The surface that this binder covered was a helical face of the mitochondrial pyruvate carrier from Aspergillaceae. It was mostly hydrophobic, with small residues set among aromatic ones and an arginine toward each end.

Target sequence: MTTPAPAVPSRTLQASALSFIALSIGHTLGGKQWTADPAYTIISNSKPWALGIVGWFQGSAFFFTTGLLHYQWARNPLALRDPTNKAIAVITNAMLWASSSWYFRYGIKENAVVVGLGAVLQGVAVLRSWF

We began with a helical minibinder of 94 residues: MKELEKEFDENIKELDKLLKEILEMAPNADEDRKLILALAFEIAFFALQFSKINYADIKEKYPDGDGEEAKKEMEEIIKVQKAAIKIAKKLMKL

Co-folded model of the target and the binder:
Amino acid sequence: MTTPAPAVPSRTLQASALSFIALSIGHTLGGKQWTADPAYTIISNSKPWALGIVGWFQGSAFFFTTGLLHYQWARNPLALRDPTNKAIAVITNAMLWASSSWYFRYGIKENAVVVGLGAVLQGVAVLRSWF
Amino acid sequence: MKELEKEFDENIKELDKLLKEILEMAPNADEDRKLILALAFEIAFFALQFSKINYADIKEKYPDGDGEEAKKEMEEIIKVQKAAIKIAKKLMKL
């Protein structure tokens, strides 16, 4: 009976983790900017306004938490062989591409590019660990 | 519109085929080749997701389906599909 080889840390998963932390920071700063736009503040103190605020900054927390998870995977890439971690990685990648596609469609090109680059980096890092 | 939807569907099938081929190729590739194949996979997967999301939106936005605006938006999706197929195939040959 052989023991599995020790996990080798993944530099590409580490890079993806750092990119998610950077995305969280940028998403938070960007949220402070766009929520101050008069097109949005015209509905201040309404239910849709509050939902927009809560949803956006929950997205910042999502990026941060996702970064921590990819850091954990970077330290032990074999963890990505677990079906639950595979599902999380696939859903994350699909959601990033869906977000990028929606931003592109509605002319928010900077967000589309930044999120799309995040999707490429995350997807390559994860797929490389599975290949 | 009917012809555009046919082309759209054929490009979806090609993208699915490329994704499956990449998964078959990757186990036997060295580490540098695996990175290139992972990139090809992401490009094809992006185009697949982009296609489905935008097509659903077109059908919701233009329920009658035959306006000039709907056709232009379908043509833009097809451009993305064709570009992604071309790039993914190129990467797969490296």

The binder's second helix lay along that face, from the target's W102 and R105 at one end, past N93 and W97 in the middle, to L127, R128 and the loop residue F131 at the other. In each round, a script mutated the best binder so far, which I'll call the baseline. Every structure and outcome you'll hear about was predicted by a model, and none was tested experimentally.

## Round 1: E42F

Applied to the starting binder, E42F was predicted to be detrimental to binding. The glutamate, midway along the second helix, had hydrogen bonded to the target's N93 and W97 and rested against G123 and L127. The mutant could not be placed reliably. Phenylalanine cannot make those hydrogen bonds, which probably mattered even on so hydrophobic a surface.

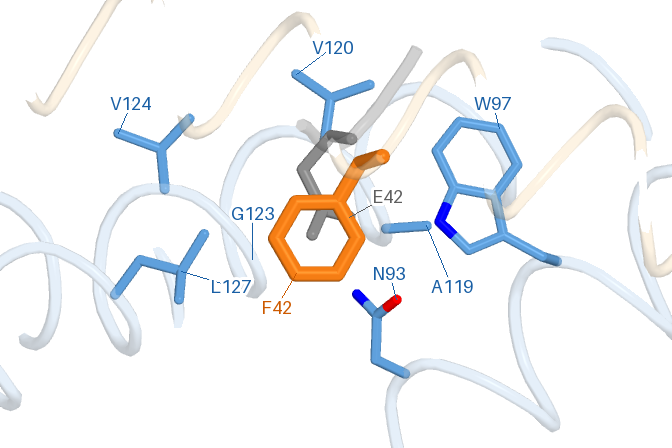
Here is E42F, with the old side chain in gray, the new one in orange, and target residues including N93, W97 and G123 in blue. Here and below, any dashes link polar atoms that lie close in one sampled model; the text counts only contacts that most of the models share.

## Round 2: E31I

Given E31I, the model expected diminished binding. Near the start of the second helix, E31 had formed a salt bridge with the target's R128. Isoleucine offers no charge in return, which may be why the binder found no dependable position.

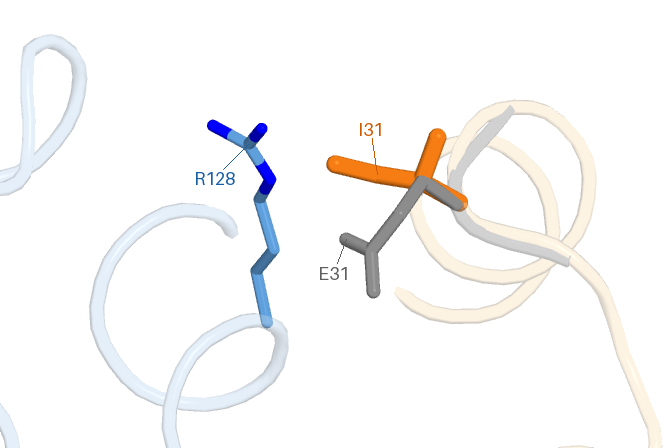
E31I is overlaid on the baseline pose, beside the target's R128.

## Round 3: F46E

The predicted outcome of F46E for engagement of the target was a loss. The binder's phenylalanine had leaned against the target's W97, and without it the docking became uncertain. Presumably a carboxylate, which is costly to take out of water, was a poor substitute for that ring.

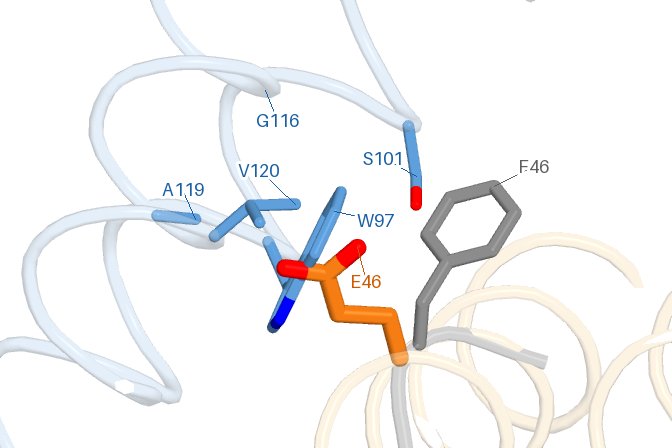
F46E is laid onto the baseline pose near the target's W97, S101 and V120.

## Round 4: E31F/F46V/D57P

Together, E31F/F46V/D57P were predicted to harm binding, and no clear arrangement emerged. They removed the charge facing the target's R128, the ring against W97, and an aspartate that touched W102 and paired with R105. Proline also tends to break helices. Any of these could have contributed.

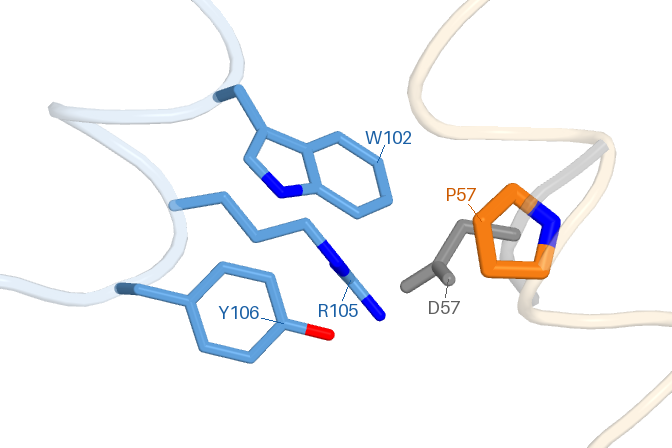
D57P appears on the baseline pose with the target's W102, R105 and Y106.

## Round 5: I53V

With I53V, the model expected greatly improved binding. Isoleucine, late in the second helix, had touched the target's A98 and W102. Valine, one carbon smaller, kept both and added S101. Elsewhere, the binder's Q49 reached the target's A94, while its L35 left R128. My reading is that the smaller side chain let the helix settle more snugly. This became the baseline.

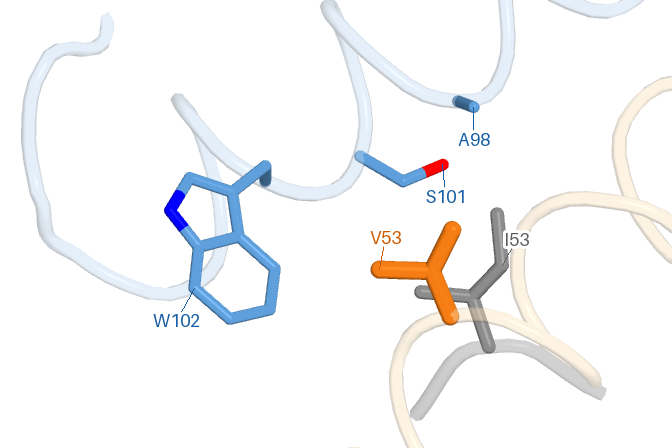
I53V is shown among the target's A98, S101 and W102.

## Round 6: F46V

For engagement of the target, F46V on its own was a large predicted loss, leaving the binder's position unresolved. Valine is hydrophobic, but much shorter than the ring that had met the target's W97. Since glutamate had also fared poorly here, the position seemed to need a broad nonpolar surface.

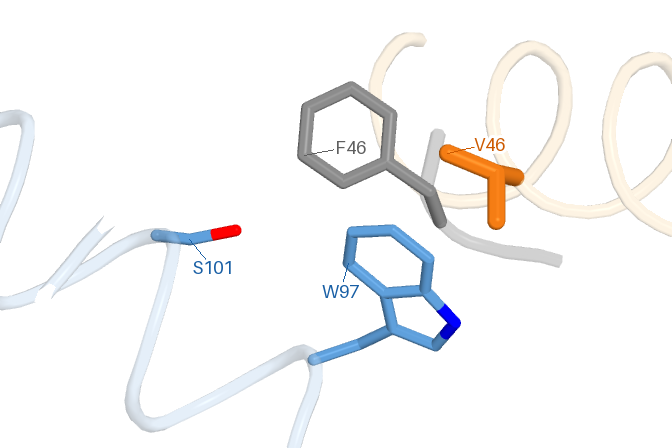
This view shows F46V with the target's W97 and S101.

## Round 7: L39S/E42L/F50Y

Applied to the baseline, L39S/E42L/F50Y was predicted to be highly detrimental. The binder's L39 had only grazed the target's V120 and V124, E42 had bonded to N93 and W97, and F50 had rested on S101. No trustworthy complex formed. Losing the hydrogen bonds again is a plausible cause, though the other two mutations also made nonpolar side chains more polar.

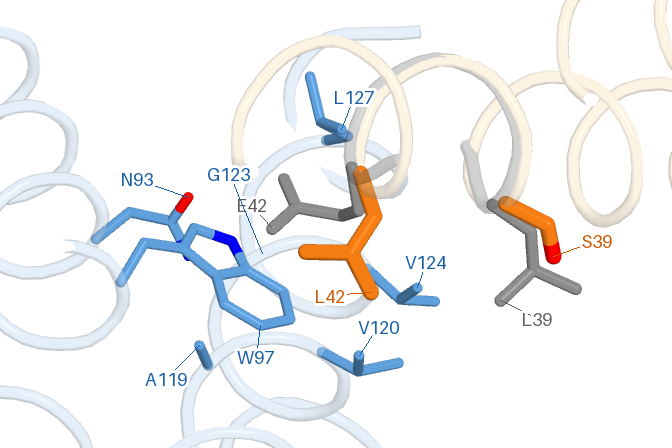
E42L and L39S are overlaid on the baseline pose near the target's N93, W97, V120 and V124.

## Round 8: A26I/E42F/E73R

Given A26I/E42F/E73R, the model expected much weaker binding and could not settle on a placement. A26, on the first helix, had touched the target's F131. E73, on the third, had paired with the target's R105, where an arginine would probably be repelled. E42F had already been unfavorable alone, so we learned little about the other two.

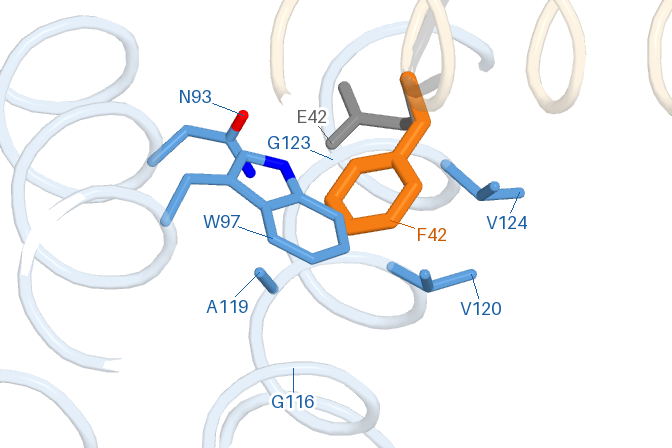
E42F sits on the baseline pose amid the target's N93, W97, V120 and G123.

## Round 9: K34R

The computed outcome of K34R was a large loss. The lysine, early in the second helix, had lain against the target's F131. Arginine kept that contact, touched R128 and hydrogen bonded to its backbone. Meanwhile, the binder's L23, A26 and P27 met the target's W130, and A26 left F131. This end of the interface had rearranged, but the contacts don't explain the size of the loss.

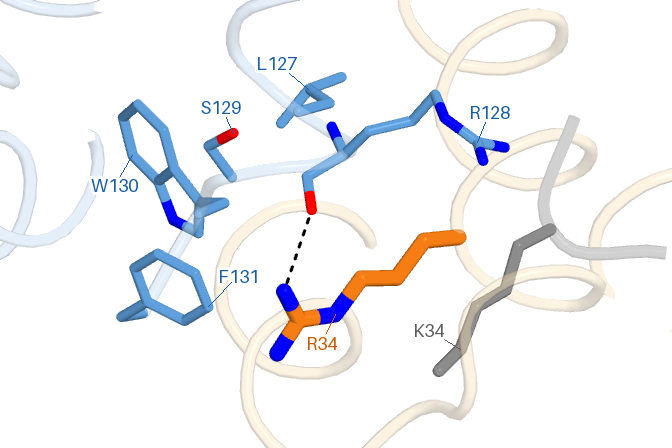
K34R is shown beside the target's stretch from L127 to F131.

## Round 10: A38F/N54D/D57Y

In this binder, A38F/N54D/D57Y was predicted to damage binding badly, and the docking was unreliable. A bulky ring replaced the alanine lying against the target's V124 and L127. At the other end, the binder's N54 had hydrogen bonded to the target's R105, while D57 had paired with R105, touched W102 and bonded to Y106. Crowding at one site or disturbed polar contacts at the other could account for it.

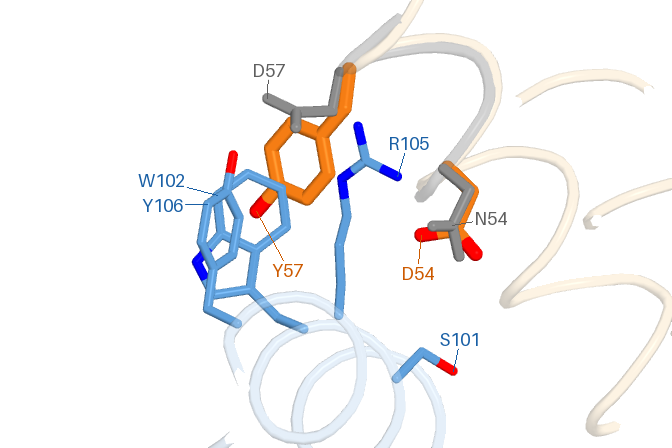
D57Y and N54D are laid onto the baseline pose by the target's W102, R105 and Y106.

## Round 11: V53L

With V53L, the model expected sharply diminished binding. Valine had touched the target's A98, S101 and W102, whereas leucine kept only A98. Leucine branches farther from the backbone and, like isoleucine, is larger than valine, so this niche apparently suited a compact side chain.

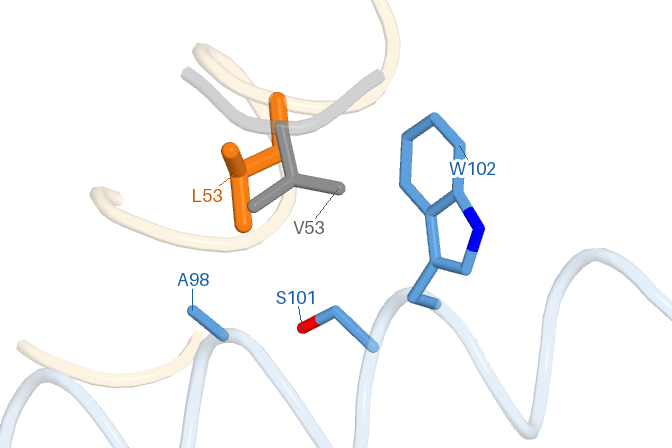
V53L is drawn with the target's A98, S101 and W102.

## Round 12: F41L/V53I/A56I

The predicted result of F41L/V53I/A56I was a heavy loss, with no convincing placement. The binder's F41 had covered the target's L127, and A56 had made no lasting contact. Returning to isoleucine at 53 undid the earlier gain beside the target's A98, S101 and W102, which makes it a likely contributor.

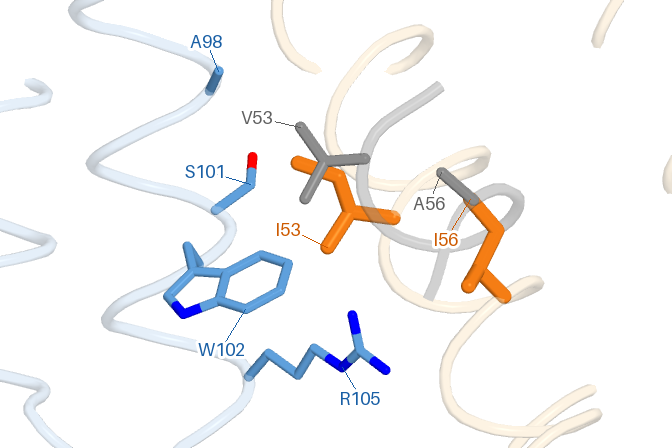
V53I and A56I appear near the target's A98, S101, W102 and R105.

## Round 13: D16N/A26P/I43V

Applied together, D16N/A26P/I43V were predicted to be beneficial. Positions 16 and 43, on the first and second helices, had no persistent target contact before or after, and proline gave up alanine's contact with the target's F131. The binder's K34 also left F131, but its L23 met the target's W130, E31 paired with R128, and L35 reached V124. The effect looked indirect, and no single mutation could be credited. All three were carried forward.

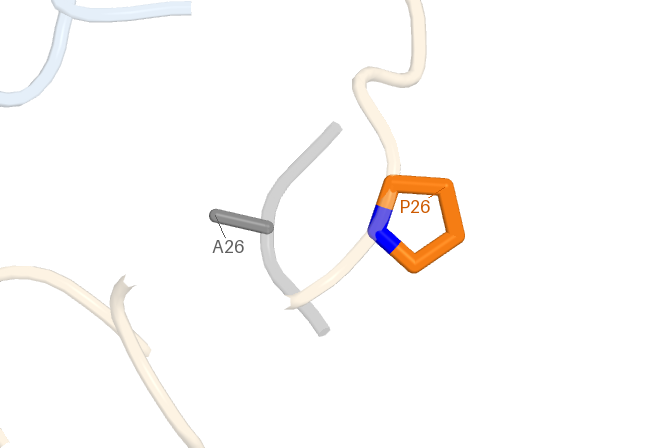
A26P is shown with the old binder laid onto the new pose and no target residue close enough to draw.

## Round 14: P26M

Given P26M, the model expected improved binding. Proline had stayed clear of the target, while methionine reached its L127 and F131, although the binder's L23 lost touch with W130. A long, flexible, nonpolar side chain probably let the first helix cover this hydrophobic edge. This became the baseline.

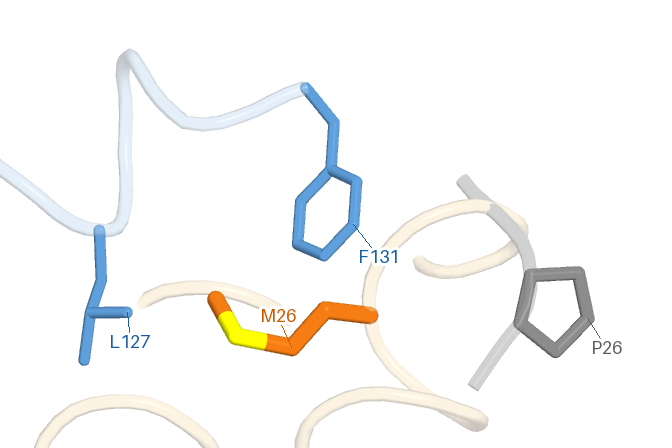
P26M is shown by the target's L127 and F131, with the old binder laid onto the new pose.

## Round 15: E42W/F45H/F50Y

The modelled outcome of E42W/F45H/F50Y was a large loss, and the binder had no well-defined position. Tryptophan replaced the glutamate bonded to the target's N93 and W97, histidine replaced the ring against N93 and A94, and a hydroxyl was added near S101. The effects can't be separated, but once again a variant without E42 had fared poorly.

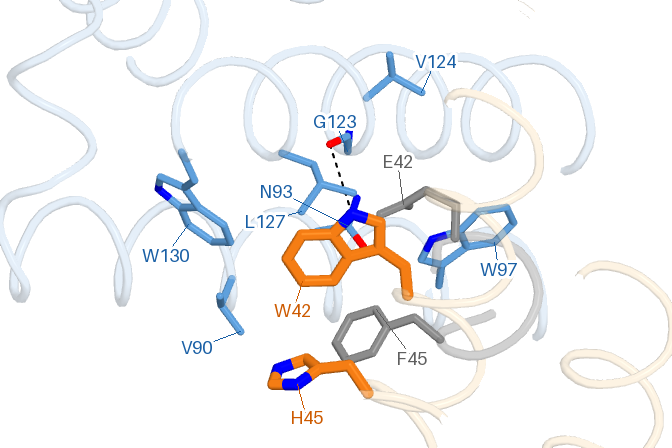
E42W and F45H are drawn among target residues including V90, N93, W97 and L127.

## Round 16: F45W

Applied to the baseline, F45W was predicted to be strongly detrimental. Phenylalanine had rested on the target's N93 and A94. Tryptophan kept A94 and hydrogen bonded to N93, while the binder's K34 regained F131 and bonded to its backbone. These contacts don't account for the loss, though the larger ring may have fitted less well.

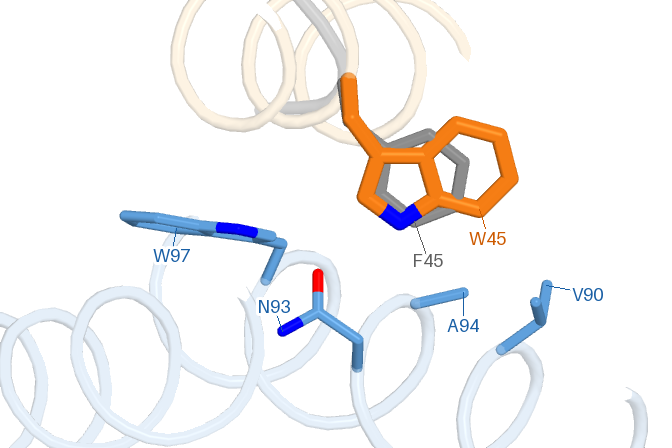
F45W is shown with the target's V90, N93, A94 and W97.

## Round 17: F41L

For F41L alone, the model expected diminished binding. Both side chains touched the target's L127, so the partner was unchanged. The broader phenylalanine may simply have covered it better.

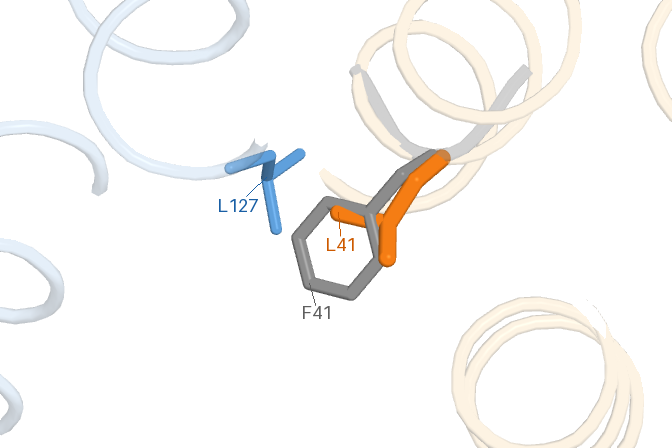
F41L appears beside the target's L127.

## Round 18: A38V

The predicted outcome of A38V was a large loss. Alanine had sat against the target's V124 and L127, and with valine the binder could not be positioned with any certainty. Together with the earlier variant carrying phenylalanine here, this suggested there was little room to spare between the helices.

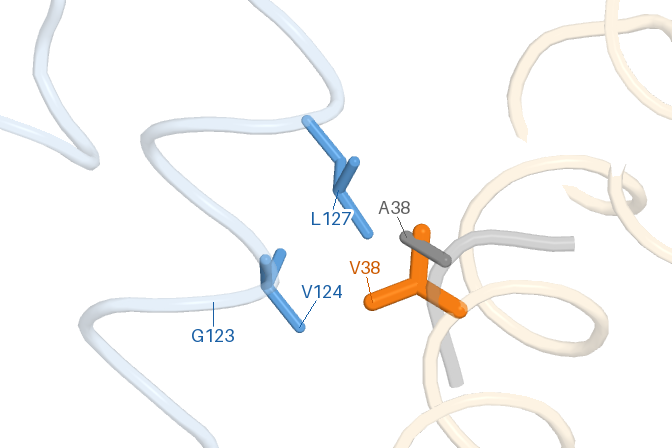
A38V is drawn against the target's G123, V124 and L127.

## The design and its target

The best design overall came from round 14 and carried D16N/A26M/I43V/I53V relative to the start. It was predicted to bind far better than the starting binder, and the model was confident of its interface.

Final sequence: MKELEKEFDENIKELNKLLKEILEMMPNADEDRKLILALAFEVAFFALQFSKVNYADIKEKYPDGDGEEAKKEMEEIIKVQKAAIKIAKKLMKL

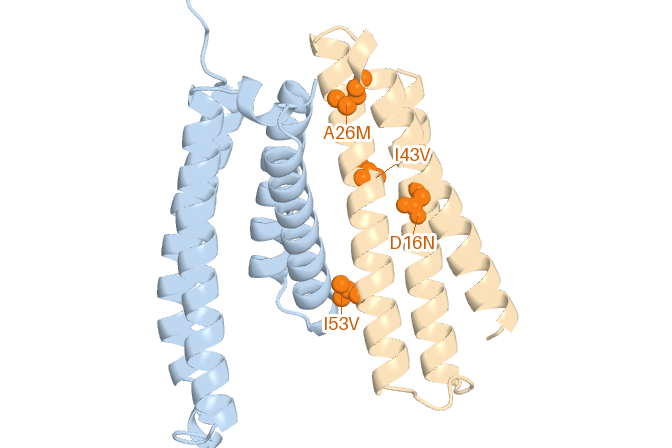
The whole final complex shows the target in pale blue, the binder in pale orange, and side chains that differ from the start as orange spheres.

So what did this target want? The predictions favored one long helix with closely fitted side chains. That meant small ones where it ran close: alanine at 38 against the target's V124 and L127, and valine at 53 against A98, S101 and W102. They favored phenylalanine at 41, 45 and 46, facing the target's L127, A94 and W97 respectively, and methionine at 26, reaching over L127 and F131.

Among the polar residues, they favored glutamate at 42 for the target's N93 and W97, and at 31 for R128. The binder's N54, D57 and E73 surrounded the target's R105 and look worth keeping, although they were only ever changed alongside other mutations.

The predictions argued against extra bulk at 38, 45 or 53, smaller side chains at 41 or 46, hydrophobic replacements at 31 or 42, and arginine at 34. A new hydrogen bond was no guarantee of a gain, and what the predictions favored most consistently was a side chain of the right size and shape.